The starting design is an antibody Fv that sits against helices and neighbouring strand and loop residues of 50S ribosomal protein L30e, from the TACK group. All structures and binding effects here are inferred by computation, not observed.

Target: MPELDSEIWLARKTGRVEMGIKKVRRLLVTGNEKPKLVILATNIDEDTRAELEYLAKLSGVPVLLYEAGSLQLGRALHKPFFVSAVAILDQGESSILDIVREGGGKDSEQENSTRA

Starting design: VH: EVQLVESGGGLVQPGGSLRLSCAASGFTFSKNEMNWVRQAPGKGLEWVGEILPSTFSYTTHYAESVKGRFTISRDDSKNSLYLQMNSLKTEDTAVYYCARGYDFDFSAPYSLWGDAPWGQGTTVTVSS VL: DIVMTQTPLSLSVTPGQPASISCKSSQSVLFSDGDSALNWVLQKPGQSPQRLIYEESYRDSGVPDRFSGSGSGTDFTLKISRVEAEDVGVYYCMQDRVLRTFGQGTKLEIK

Folding the sequences together gives this model.
């Protein structure tokens, strides 16, 4: 959890992220730039969660459930408000995309960057 | 309450060395990015450098004006931040402040990003 | 380094009147989410600096709502809707998108 929070912060700092239910929905529906990962806080409204999980499945976008809740997710993004949904468009120098991958022999191609 | 106390300032000749310390209390020092900032007499603030917490392998970055001459370090077991200054120049004369940077203690009981006062500063004078 | 340029460098304001301080960055400090890595710091006379605003517009705890920040990715403004005597000091903008750099400071005085 602390390592996940630091990777979320680093993805925002060095990469590209979008936050908010409406923005994440738009990215999944429009397809202009497909997210590489969607993060949903576990305390998100159940109907909204089901909708976003369905849209992400249709688009082939992995979903990570953020168990600490939307207040903590906002804090990881350095925001003074609750954040229930995040889209990672570019992980930057973070390893956030590797956290959702399976298997012990992971490649590090997405992580080949200088960290700040 | 957060407190930062700088020490180690003094008078030193050009080319000399000096080590500043900053004692921290009232927050989880080991999870905070820490910074040194200086202020020359009658001048504005100038960022000197940063050191990230252990999650980021204590990575450091420096302003171009001090790179290669100054080294930032920390001892998390002592809640202490350090600035080793070598090859000092007269333009390094300033009050040196330590300050918190990003707070990676994401625990829910704290308010987001408490704005701690900076330390009181310690004066470094570099002159013949 | 990203250069931060403040105007004016000095400002004298009648109590109760508004004040506005401008800050420009040499490069965008914008995040993709629409906020900017732009902070405002106040140094009151004889005191250490303290942050007022982070990420362009979010006030730190205890900062009165008469202070507001706004901007774009390169042009930022700090406004004080009604200046009070306790507001005197030097105001700095500071970017933390790429390392950290301060503006030159704006000295705010009463009358």

Numbering runs sequentially along each chain. Binder residues carry HC (heavy chain) or LC (light chain), and all others are the target's. HC Phe56, HC Tyr102 and HC Phe104 gather around target Trp9, while HC Phe106 lies against Asp5, Arg75 and Ala76. The light chain faces a basic patch: LC Phe31 rests on Arg12 and Lys13, and LC Asp33 and LC Glu55 form salt bridges with Arg12 and Lys79.

By the model's reckoning, the HC p.Thr55Ile candidate binds about as well as the starting design. Either side chain only grazes target Ser6, so the added hydrophobic bulk apparently finds little to cover. The starting design remains the incumbent, the best so far.

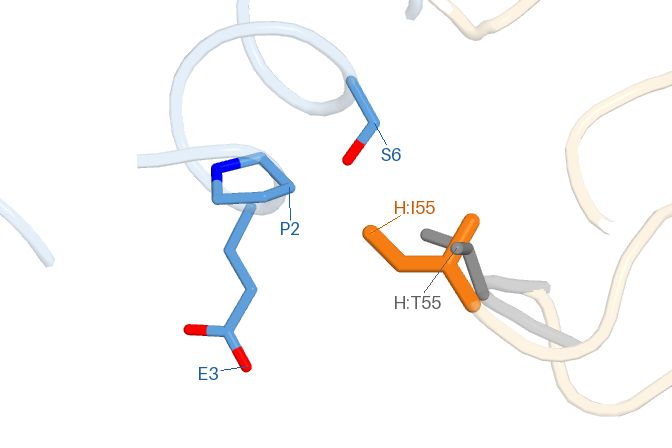
HC p.Thr55Ile with target Pro2, Glu3 and Ser6, showing the old side chain in gray, the new in orange and target residues in blue. Throughout, dashed lines are the polar contacts of just the one model drawn; only those that persist from model to model count as bonds in the text.

Given HC p.Phe106Trp, the binder will likely bind much as before. The larger ring keeps the old contacts, reaches target Trp9 and hydrogen-bonds to Ser6. These additions bring no evident benefit, and phenylalanine stays.

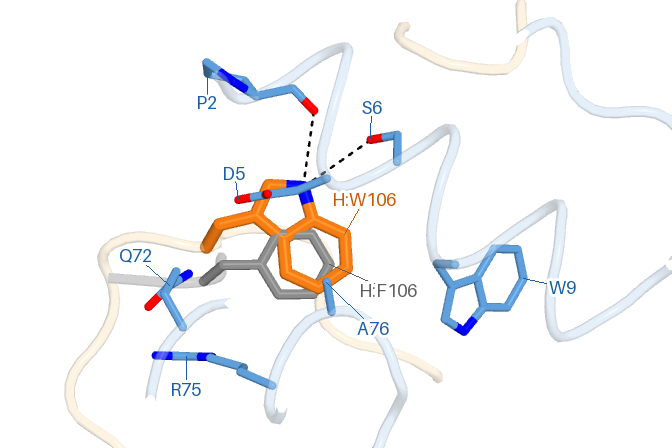
HC p.Phe106Trp with target Asp5, Ser6, Trp9 and Arg75.

For HC p.Phe104Leu, the interface is predicted to bind about the same. Leucine still touches target Trp9, suggesting that an aliphatic side chain can supply this hydrophobic contact, although HC Tyr102 loses its hydrogen bond to Lys13. The incumbent stands.

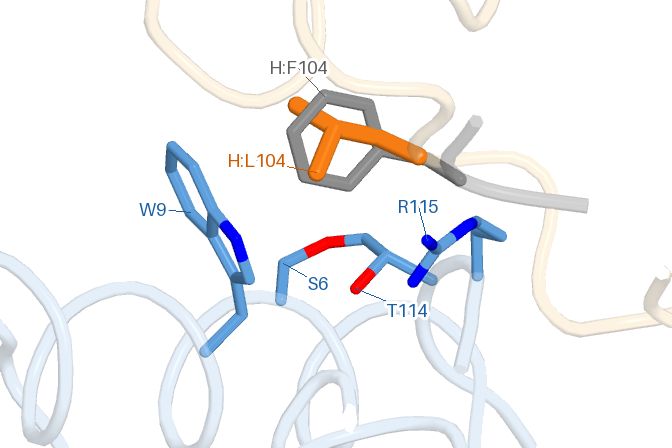
HC p.Phe104Leu with target Ser6 and Trp9.

When HC p.Leu112Tyr + LC p.Phe31Leu + LC p.Arg97Gly is introduced, predicted binding declines sharply. The original residues respectively touch target Arg75, cover Arg12 and Lys13, and hydrogen-bond to the Lys13 backbone. The candidate cannot be placed reliably on the target, so its contacts are unknown. It is dropped with no single mutation to blame.

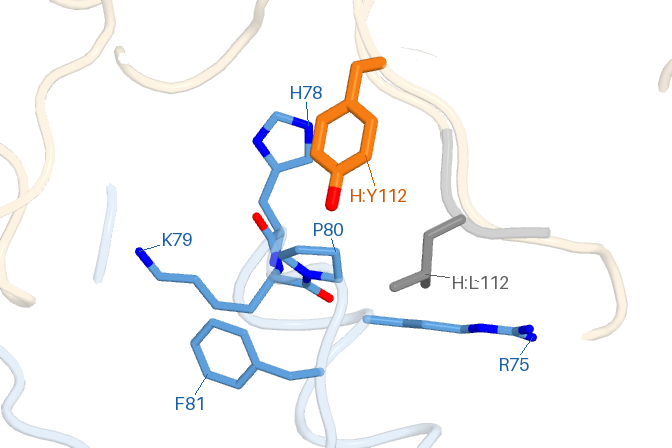
HC p.Leu112Tyr, laid onto the earlier design's pose, with target Arg75, His78 and Pro80.

If LC p.Phe31Tyr is introduced, the computed verdict is improvement. Tyrosine lies against target Arg12 and Lys13 just as phenylalanine does, so the contacts do not explain the gain. Its hydroxyl may suit these charged surroundings while the ring still covers the long side chains. This candidate becomes the incumbent.

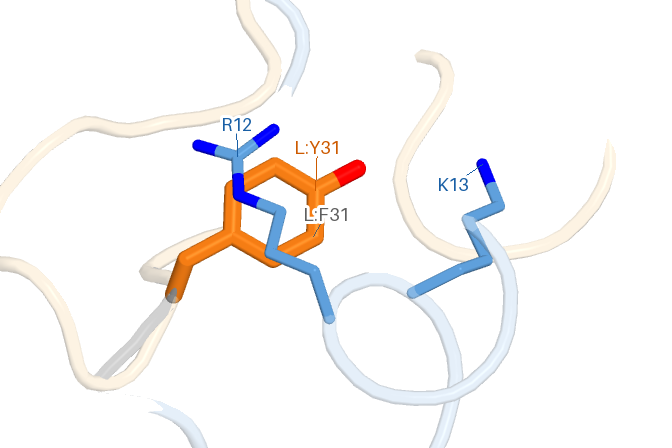
LC p.Phe31Tyr with target Arg12 and Lys13.

As modelled, the HC p.Ser107Asn candidate is about as good a binder as the incumbent. Both polar side chains merely brush target Gln72 and Arg75, and the mutation is set aside.

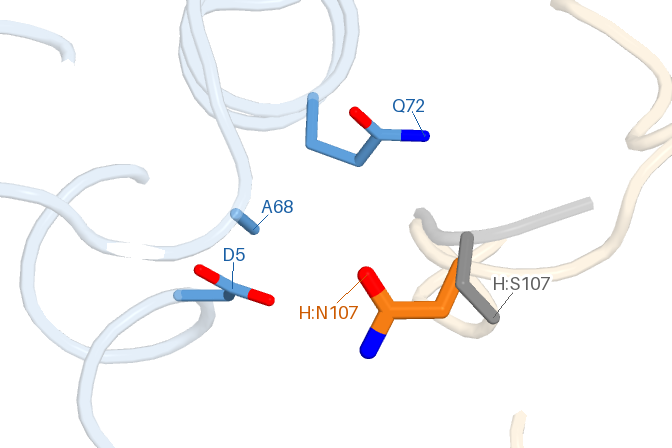
HC p.Ser107Asn with target Asp5, Ala68 and Gln72.

With HC p.Leu52Phe, the binder is expected to bind better. Leucine makes no lasting target contact, whereas phenylalanine reaches Trp9 and joins the aromatic cluster around it. The longer, flat side chain probably buries more of the indole. The mutation is carried forward alongside LC Tyr31.

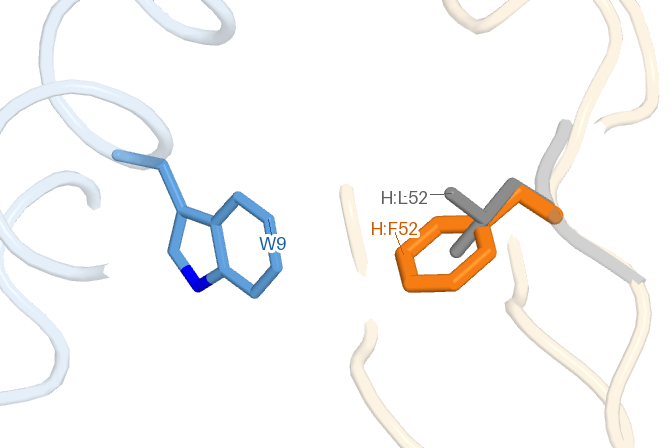
HC p.Leu52Phe with target Trp9.

For HC p.Thr55Val + HC p.Ser107Asn + LC p.Leu30Gln, the modelled interface binds better. Valine replaces threonine's hydroxyl with a methyl and settles against target Ser6. The asparagine now hydrogen-bonds to Gln72, while LC position 30 has no persistent target contact before or after. Elsewhere, HC Trp113 gains contact with Arg75, and LC Tyr54 with His78. A closer fit may explain the gain, but credit cannot be divided, and the asparagine made little difference alone. All three mutations enter the incumbent.

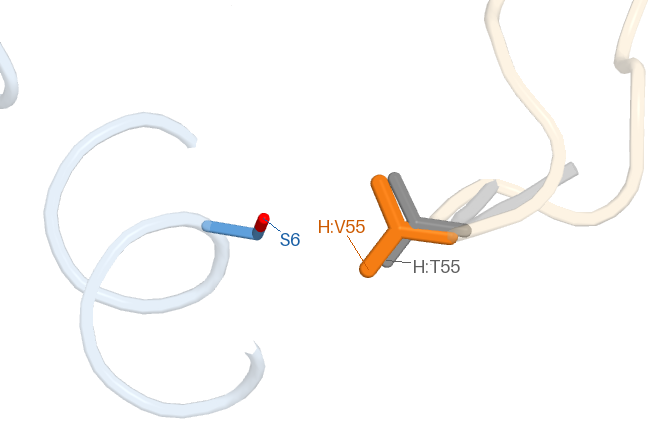
HC p.Thr55Val with target Ser6.

When LC p.Tyr31Pro is introduced into this incumbent, computed binding falls steeply. Proline only skims target Arg12 and leaves Lys13, while LC Tyr54 and LC Glu55 lose contact with His78. Besides removing the ring, proline restricts the backbone and may distort the loop. Tyrosine stays.

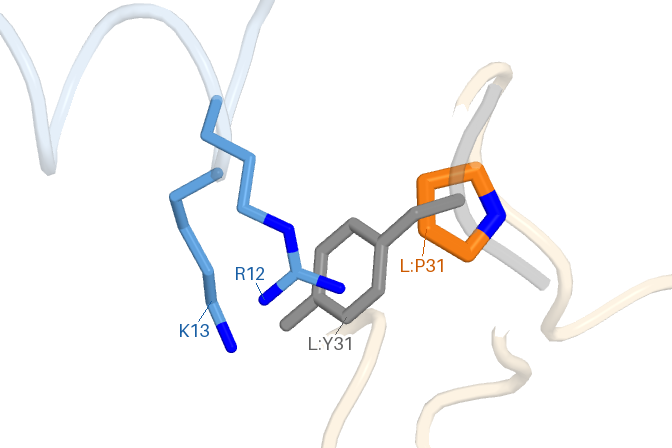
LC p.Tyr31Pro with target Arg12 and Lys13.

If HC p.Tyr110Trp + HC p.Trp113Leu + LC p.Tyr31Ile is introduced, the predicted verdict is impairment. HC Trp110 spreads over target Leu71, Arg75 and Pro80 to Phe82, where tyrosine hardly reached Arg75. HC Leu113 keeps the Arg75 contact and adds His78 to Pro80. However, LC Ile31 loses Lys13, and HC Tyr102 and LC Glu55 lose His78. The losses may outweigh the new surface, though the mutations cannot be judged separately. None is kept.

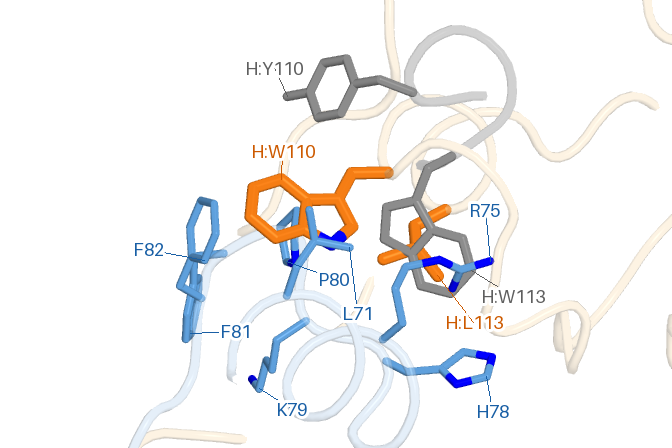
HC p.Tyr110Trp + HC p.Trp113Leu, with the old binder laid onto the new pose, beside target Leu71, Arg75 and His78 to Phe82.

By the model's estimate, the LC p.Ser32Arg candidate roughly matches the incumbent. Serine touches target Arg16 and hydrogen-bonds to the Val17 backbone. Arginine trades that bond for a salt bridge to Asp90, but brings its positive charge close to Arg16, and LC Asp33 loses its bridge to Lys79. Gains and costs plausibly cancel, and serine remains.

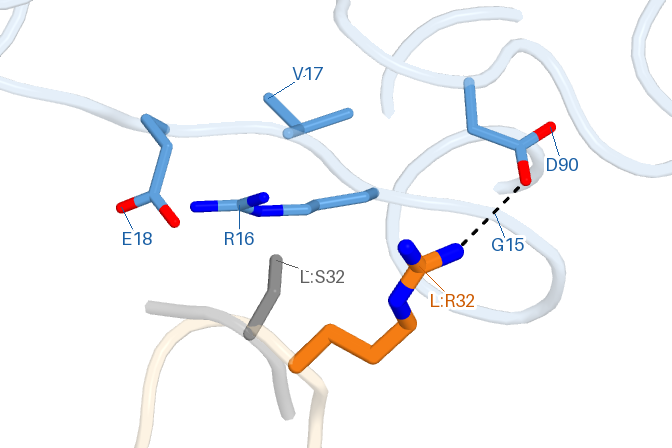
LC p.Ser32Arg with target Arg16, Val17 and Asp90.

Given HC p.Phe104His + HC p.Ala108Val + LC p.Asp33Gly, the binder is expected to bind far worse. Histidine turns from target Trp9 to Ser6, valine loses the backbone hydrogen bond to Arg75, and glycine gives up the salt bridges to Arg12 and Lys79. HC Phe52 and HC Phe56 also leave Trp9. Disruption of the aromatic cluster, the charge pairing or both could be responsible. The incumbent stands.

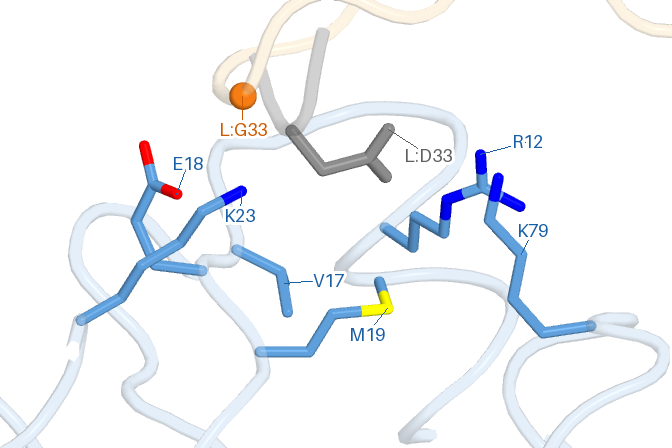
LC p.Asp33Gly with target Arg12, Glu18, Met19, Lys23 and Lys79.

When LC p.Tyr31Trp is introduced, modelled binding declines. Tryptophan touches target Arg12 and Lys13 as tyrosine does, so the contacts offer no explanation. The bulkier indole may fit less well, or the hydroxyl may be missed. Tyrosine is retained.

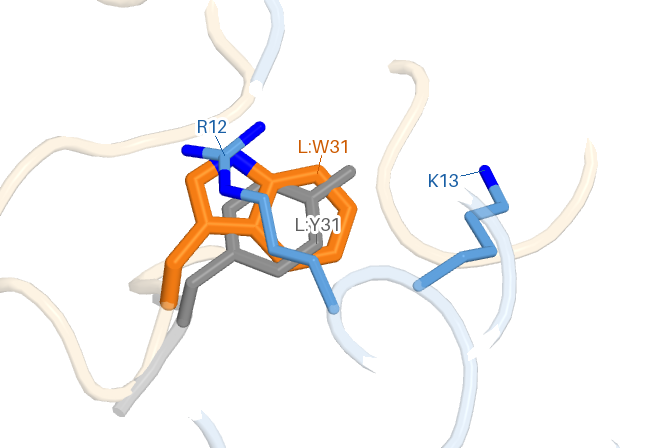
LC p.Tyr31Trp with target Arg12 and Lys13.

If HC p.Phe56Arg + HC p.Phe106Ser + LC p.Leu99Pro is introduced, the computed verdict is severe impairment. HC Arg56 hydrogen-bonds to target Ser6 and pairs with Glu7, but abandons Trp9 and Leu10. HC Ser106 hydrogen-bonds to Asp5 and loses Gln72, Arg75 and Ala76. LC position 99 has no regular target contact either way, though proline could alter its loop. The polar bonds seem a poor exchange for buried rings, but no mutation is isolated. The candidate is dropped.

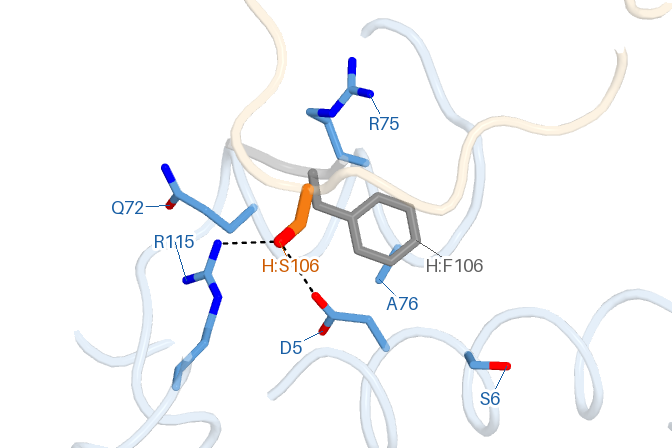
HC p.Phe106Ser with target Asp5, Gln72, Arg75 and Ala76.

The best design overall carries HC p.Leu52Phe + HC p.Thr55Val + HC p.Ser107Asn + LC p.Leu30Gln + LC p.Phe31Tyr. Its interface is modelled confidently, and its predicted binding is far better than the starting design's.

Final design: VH: EVQLVESGGGLVQPGGSLRLSCAASGFTFSKNEMNWVRQAPGKGLEWVGEIFPSVFSYTTHYAESVKGRFTISRDDSKNSLYLQMNSLKTEDTAVYYCARGYDFDFNAPYSLWGDAPWGQGTTVTVSS VL: DIVMTQTPLSLSVTPGQPASISCKSSQSVQYSDGDSALNWVLQKPGQSPQRLIYEESYRDSGVPDRFSGSGSGTDFTLKISRVEAEDVGVYYCMQDRVLRTFGQGTKLEIK

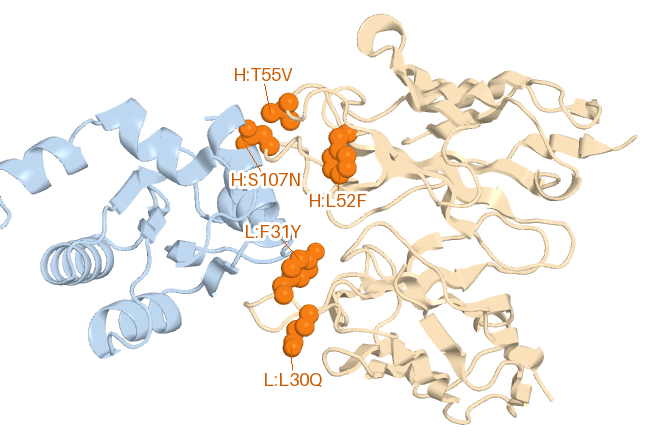
The final complex, with the target in pale blue, the binder in pale orange and side chains that differ from the start as orange spheres.

The predictions favor a hydrophobic enclosure for target Trp9, built from HC Phe52, HC Phe56, HC Tyr102 and either phenylalanine or leucine at HC 104. Phenylalanine or tryptophan at HC 106 covers Asp5, Arg75 and Ala76. HC Val55 against Ser6 and HC Asn107 bonded to Gln72 are supported only as part of a combination.

On the basic patch, they favor tyrosine at LC 31 across target Arg12 and Lys13, ahead of phenylalanine, tryptophan and especially proline. The best design also keeps LC Asp33, LC Asp35 and LC Glu55 facing the positive charges of Arg12 and Lys79. The combined mutations suggest avoiding the loss of LC Asp33 or polar replacements for the heavy chain's contact rings, and a larger side chain that adds contacts does not by itself improve predicted binding.